Designing an antibody Fv against a Toprim domain-containing protein

The binder covers a patch of helix, strand and loop on a Toprim domain-containing protein from Sulfoacidibacillus, where acidic and basic side chains mix with histidines, tyrosines and valines. All structures and binding outcomes here are computed predictions, not laboratory measurements.

Target: MHSVIIVEGKHDKERLSPLVNAETVILCTYGIPTHDHLMELKTTIGDAQVYIFTDHDRAGRRIRGILNEEFPDAVHLHTKAEYGGVENTPLVYLTHILERYELLAETNERHM

Starting binder: VH: EVKLEESGGGLVQPGGSMKLSCAASGFSKSSYRRDWVRQSPEKGLEWVAEIRKKKRNSAIHYAESVKGRFTVSRDDSKSSVYLQMNSLRAEDTGIYYCSGRLTKYWGQGTLVTVSA VL: QVVLTQSPGIMSASPGEKVTITCSASSSVFDIYWFQQKPGTSPKLWIYSTDDLKSGVPARFRGSGSGTSYSLTISRMEAEDAATYYCQQFDLPLYTFGGGTKLEIK

HC and LC mark the binder's heavy and light chains, and residues without either label belong to the target. Numbering runs sequentially along each chain. Each step alters the incumbent, the best design so far.

1. Problem: HC Arg33 grazes Arg100 and Glu102, while LC Asp31 hydrogen-bonds to Tyr93 and forms a salt bridge with Arg100. Is alanine in place of HC Arg33, with glutamine in place of LC Asp31, harmful or helpful to the complex? Solution: Very harmful, by prediction, and the incumbent stays. No reliable pose emerges. Losing the charge opposite Arg100 may contribute, but neither substitution is tested alone.

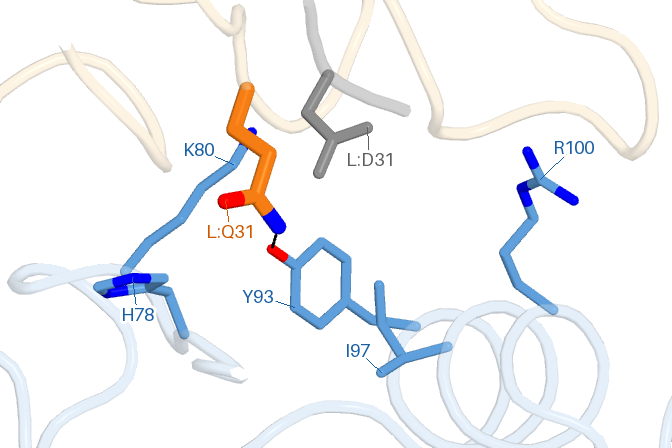
Glutamine (orange) in place of LC Asp31 (gray), with target residues including Tyr93 and Arg100 in blue. Only one of the repeated predictions is pictured each time, with dashes for its possible hydrogen bonds; the text counts only contacts that most of the models share.

2. Problem: HC Ser30 touches His2 and hydrogen-bonds to Ser3, and framework residue LC Tyr48 rests against His76 and His78. With tryptophan in place of HC Ser30 and phenylalanine in place of LC Tyr48, does the binder retain less affinity? Solution: Yes, it is predicted to retain less, so both are dropped. The pose is too uncertain to show whether added bulk or the missing hydroxyls matter.

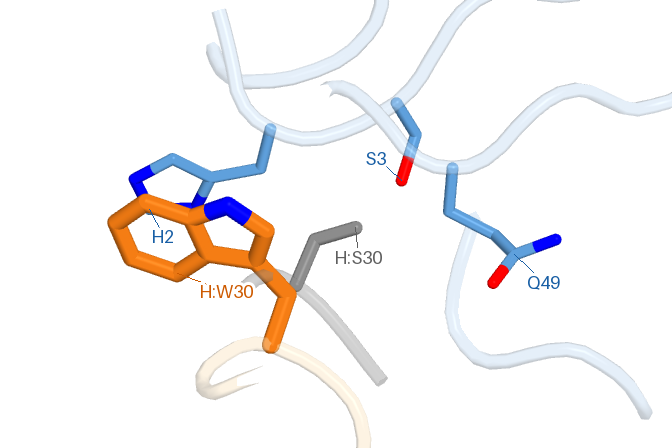
Tryptophan in place of HC Ser30, with target His2, Ser3 and Gln49.

3. Problem: LC Phe90 lies against Arg100. Would the binder bind better or worse with tyrosine in place of LC Phe90? Solution: Far worse, according to the prediction, and phenylalanine stays. There is no dependable pose to inspect, but the sole difference is a hydroxyl, suggesting that this site accommodates a polar ring tip poorly.

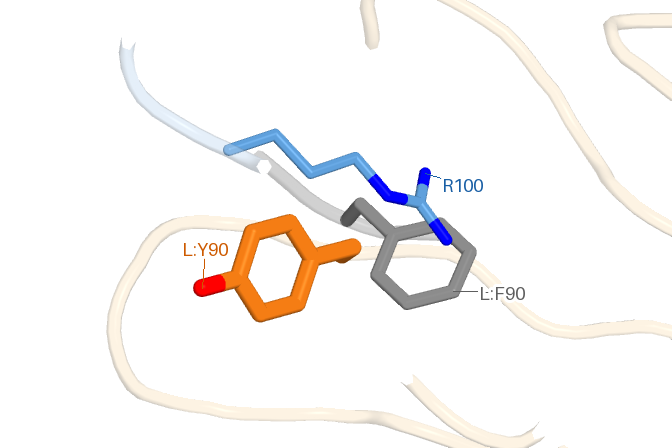
Tyrosine in place of LC Phe90, with target Arg100.

4. Problem: LC Ser49 sits against His78, and LC Asp91 brushes His96. With valine in place of LC Ser49 and glycine in place of LC Asp91, does the binder become less sticky? Solution: Yes, much less sticky in the model, and neither is kept. Without a trustworthy pose, crowding by valine and loop loosening by glycine remain guesses.

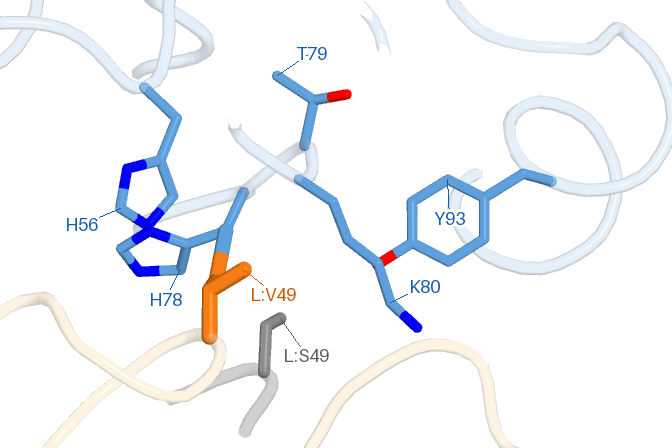
Valine in place of LC Ser49, with target His56, His78 and Tyr93.

5. Problem: HC Arg52 forms a salt bridge with Glu99 and touches Glu102, while HC Arg101 lies against Gln49 and hydrogen-bonds to it. What is the net effect of lysine in place of both HC Arg52 and HC Arg101? Solution: A large predicted gain in binding, making this the incumbent. HC Lys52 loses the bridge but still touches Glu102. HC Lys101 keeps its Gln49 contacts and adds packing against Val75 and a salt bridge with Asp73, while HC Lys104 settles against Ala74. The shorter cation may fit better beside Asp73, though either substitution could supply the gain.

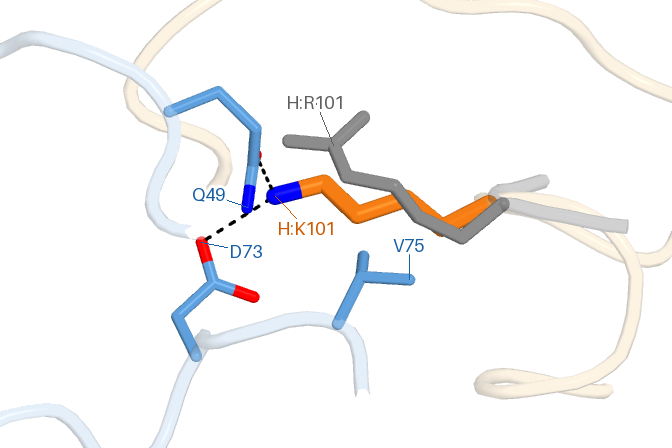
Lysine in place of HC Arg101, with target Gln49, Asp73 and Val75.

6. Problem: HC Arg33 now forms a salt bridge with Glu102, and LC Phe90 still meets Arg100. How is the thermodynamic favourability of binding affected by tyrosine in place of HC Arg33 and leucine in place of LC Phe90? Solution: It is computed to fall sharply, so both are discarded. HC Tyr33 hydrogen-bonds to Tyr51 and the Tyr101 backbone, and LC Leu90 still contacts Arg100. The Glu102 bridge passes to HC Lys52, but bridges from HC Lys29 to Asp47 and HC Arg56 to Glu106 vanish, perhaps outweighing the new bonds.

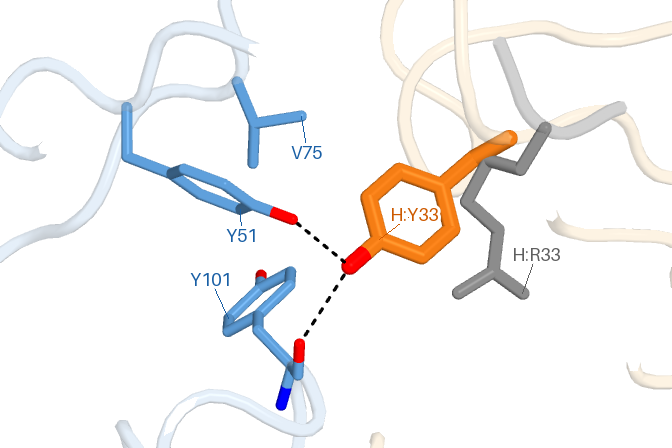
Tyrosine in place of HC Arg33, with the old binder laid onto the new pose and target Tyr51, Val75 and Tyr101.

7. Problem: LC Asp91 scarcely reaches His96, and LC Leu92 rests on Glu99. Is asparagine in place of LC Asp91, with tyrosine in place of LC Leu92, harmful or helpful? Solution: The pair is predicted to be very harmful, and the incumbent stands. The complex is modelled too uncertainly for contacts to explain why.

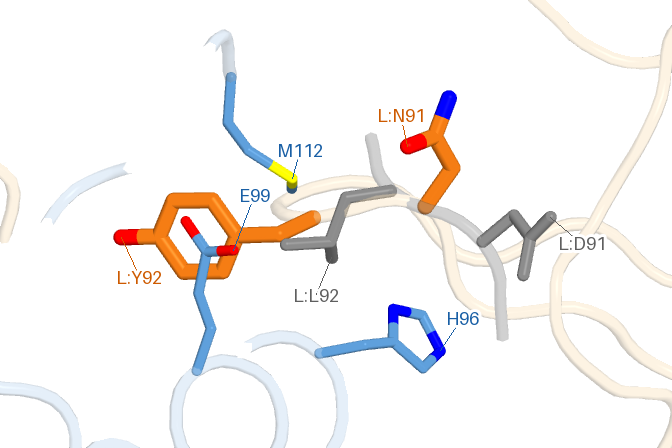
Asparagine in place of LC Asp91 and tyrosine in place of LC Leu92, with target His96, Glu99 and Met112.

8. Problem: HC Lys55 makes a salt bridge with Glu23. With valine in place of HC Lys55, does the binder retain less affinity than the incumbent? Solution: No, it is expected to hold more, and valine is carried forward. HC Val55 nestles against His2 and Glu23, HC Arg56 takes over the bridge, and HC Lys53 gains a hydrogen bond to Ser3. A compact nonpolar group seems to add packing while its neighbour supplies the charge.

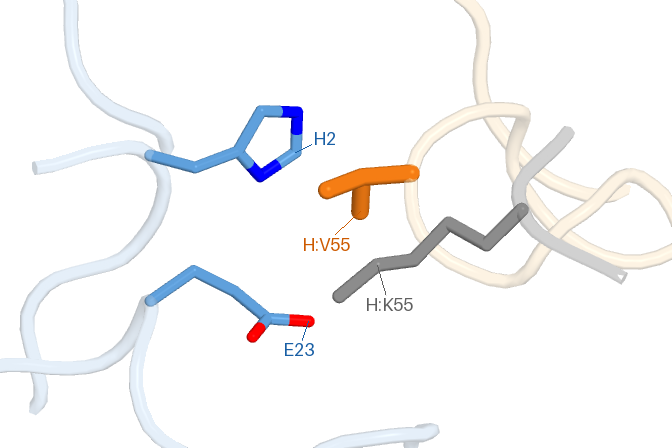
Valine in place of HC Lys55, with the old binder laid onto the new pose and target His2 and Glu23.

9. Problem: HC Ser28 grazes Asp73, while LC Tyr33 leans on Arg100 and hydrogen-bonds to it and Tyr101. Would binding be better or worse with arginine in place of HC Ser28 and leucine in place of LC Tyr33? Solution: Far worse, as modelled, so neither is adopted. HC Arg28 gains a salt bridge with Asp73 and hydrogen bonds to the Gly46 and Ala48 backbones. However, LC Leu33 hardly reaches Arg100, and HC Lys104 and HC Tyr105 lose contacts with Asp73. Arginine may merely displace existing partners, while leucine cannot replace tyrosine's hydrogen bonds.

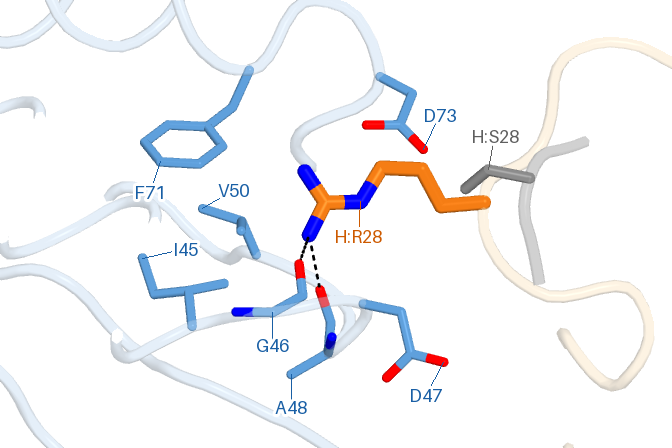
Arginine in place of HC Ser28, with target Gly46, Ala48 and Asp73.

10. Problem: LC Phe90 still lies against Arg100 in the updated incumbent. With tyrosine in place of LC Phe90, does this binder become less sticky? Solution: Yes, far less by prediction, and phenylalanine remains. Tyrosine keeps the packing, but LC Asp31 loses its salt bridge with Arg100, HC Arg56 its bridge with Glu109, and HC Lys53 its bond to the Glu102 backbone. The hydroxyl may unsettle the arrangement around Arg100.

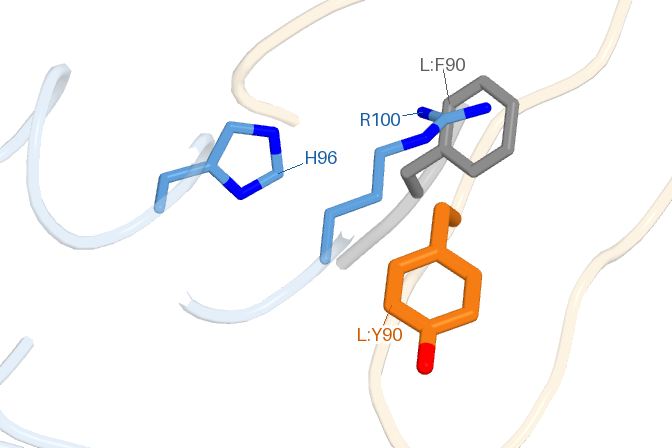
Tyrosine in place of LC Phe90, with target His96 and Arg100.

11. Problem: HC Tyr105 hydrogen-bonds to Asp73, and LC Tyr33 to Arg100 and Tyr101. What is the net effect of phenylalanine in place of HC Tyr105 and histidine in place of LC Tyr33? Solution: A large loss in computed binding, so both tyrosines stay. The new rings only skim those partners, and HC Lys104 loses packing against Asp73 and Ala74. Phenylalanine lacks the bonding hydroxyl and histidine is probably too short, so either could be responsible.

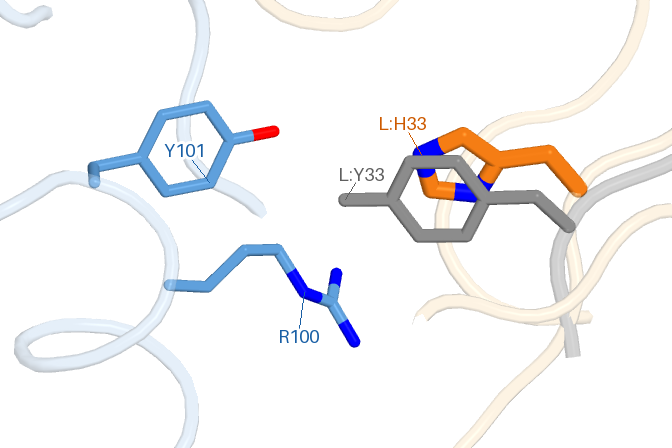
Histidine in place of LC Tyr33, with target Arg100 and Tyr101.

12. Problem: HC Lys53 hydrogen-bonds to Ser3 and Glu102, and LC Asp51 to His56. How does the favourability of binding respond to tyrosine in place of HC Lys53 and leucine in place of LC Asp51? Solution: It drops steeply in the prediction, leaving the incumbent unchanged. HC Tyr53 bonds to His2 and holds Glu102 only through its own backbone, while LC Leu51 just brushes His56 and Ala81. Depriving His56 of a polar partner is one plausible cost.

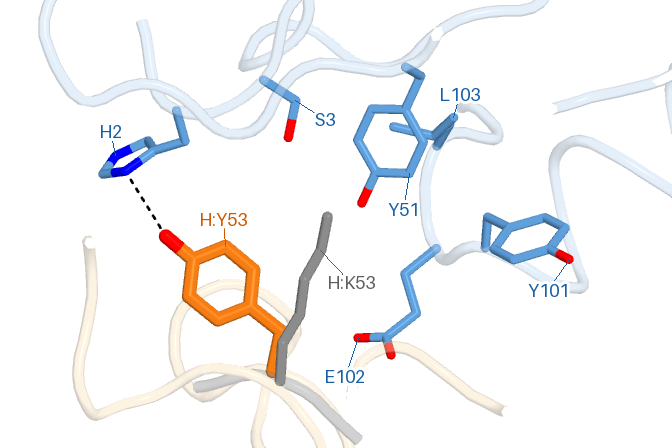
Tyrosine in place of HC Lys53, with target His2, Ser3 and Glu102.

13. Problem: HC Tyr32 rests against Gln49, and HC Lys53 engages Ser3 and Glu102. Is phenylalanine in place of HC Tyr32, with serine in place of HC Lys53, harmful or helpful? Solution: Helpful, the model predicts, and both enter the incumbent. HC Phe32 has no lasting target contact, while HC Ser53 hydrogen-bonds to Glu102 through both backbone and side chain. HC Val55 and HC Arg56 give up contacts with Glu23, and the arginine reaches Glu102 and the Leu104 backbone. The small serine may make room for it, though the credit cannot be divided between the substitutions.

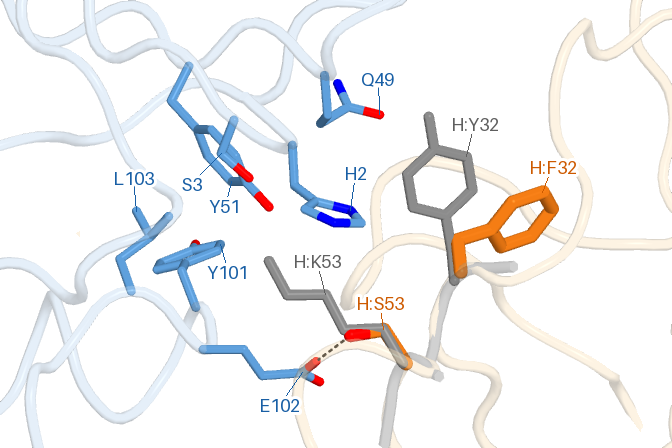
Serine in place of HC Lys53 and phenylalanine in place of HC Tyr32, with target Ser3, Gln49 and Glu102.

14. Problem: LC Tyr33 hydrogen-bonds to Arg100 and Tyr101. Does the variant with arginine in place of LC Tyr33 retain less affinity? Solution: Yes, its predicted affinity is much lower, and it is set aside. Arginine loses both bonds and merely grazes Tyr101, and new contacts near the target's C-terminus apparently fail to compensate. Repulsion from Arg100 may add to the cost.

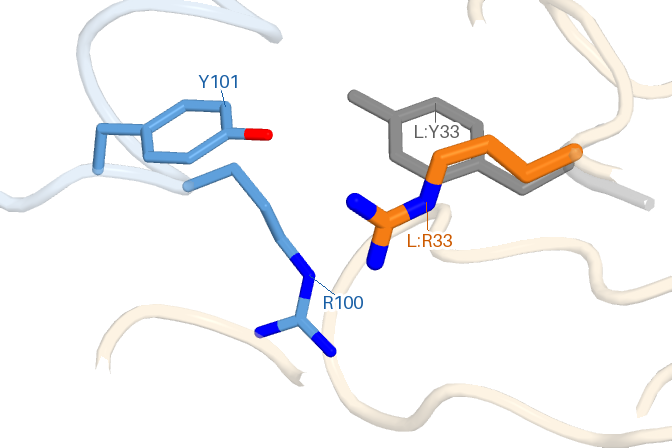
Arginine in place of LC Tyr33, with target Arg100 and Tyr101.

15. Problem: HC Leu102 presses against Arg100 and Tyr101, whereas LC Ile32 has no consistent target contact. Would binding be better or worse with alanine in place of HC Leu102 and valine in place of LC Ile32? Solution: Much worse, by computation, and neither is retained. HC Ala102 reaches only Tyr101, and LC Val32 gains no contact. Salt bridges from HC Arg33 to Glu102 and LC Asp31 to Arg100 disappear. Leucine's bulk probably supports this region, although an internal effect of valine is possible.

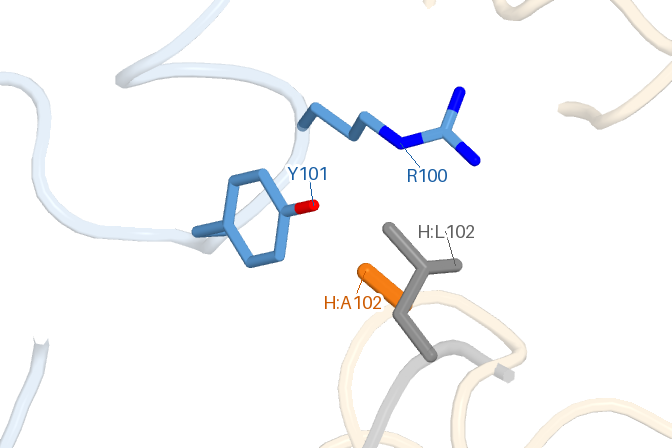
Alanine in place of HC Leu102, with target Arg100 and Tyr101.

16. Problem: LC Lys54 makes no persistent target contact, and LC Phe90 adjoins Arg100. With alanine in place of LC Lys54 and tyrosine in place of LC Phe90, does the binder become less sticky? Solution: Yes, it is predicted to be far less sticky, and the incumbent holds. Alanine gains no contact and tyrosine still meets Arg100, so the contacts do not explain the loss, though steps 3 and 10 cast suspicion on tyrosine.

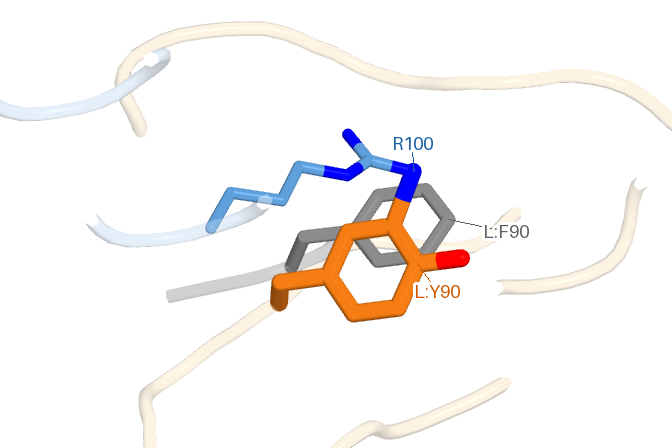
Tyrosine in place of LC Phe90, with target Arg100.

The best design comes from step 13 and is predicted to bind far better than the start. It carries HC Phe32, HC Lys52, HC Ser53, HC Val55 and HC Lys101, with the LC unchanged.

Final binder: VH: EVKLEESGGGLVQPGGSMKLSCAASGFSKSSFRRDWVRQSPEKGLEWVAEIKSKVRNSAIHYAESVKGRFTVSRDDSKSSVYLQMNSLRAEDTGIYYCSGKLTKYWGQGTLVTVSA VL: QVVLTQSPGIMSASPGEKVTITCSASSSVFDIYWFQQKPGTSPKLWIYSTDDLKSGVPARFRGSGSGTSYSLTISRMEAEDAATYYCQQFDLPLYTFGGGTKLEIK

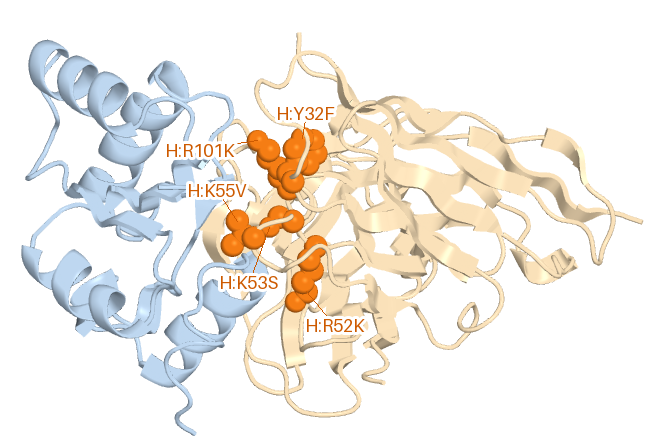
The final complex, with the target pale blue, the binder pale orange and side chains that differ from the start as orange spheres.

The predictions favour surrounding Arg100 and Tyr101 with an acid at LC 31, a hydrogen-bonding tyrosine at LC 33, phenylalanine at LC 90 and leucine's bulk at HC 102. Around Asp73 they favour lysines at HC 101 and HC 104 and tyrosine at HC 105. Glu102 suits HC Arg33 and HC Lys52 beside a small polar residue at HC 53, and His2 suits a compact valine at HC 55. LC Phe30, LC Tyr48, LC Ser49 and LC Asp51 extend the interface across Tyr93, His78 and His56.

The clearest things to avoid are tyrosine at LC 90 and arginine at LC 33, each tested alone. Paired substitutions also argue, less directly, against leucine or histidine at LC 33, shrinking HC 102, and removing the charge at HC 33, LC 31 or LC 51.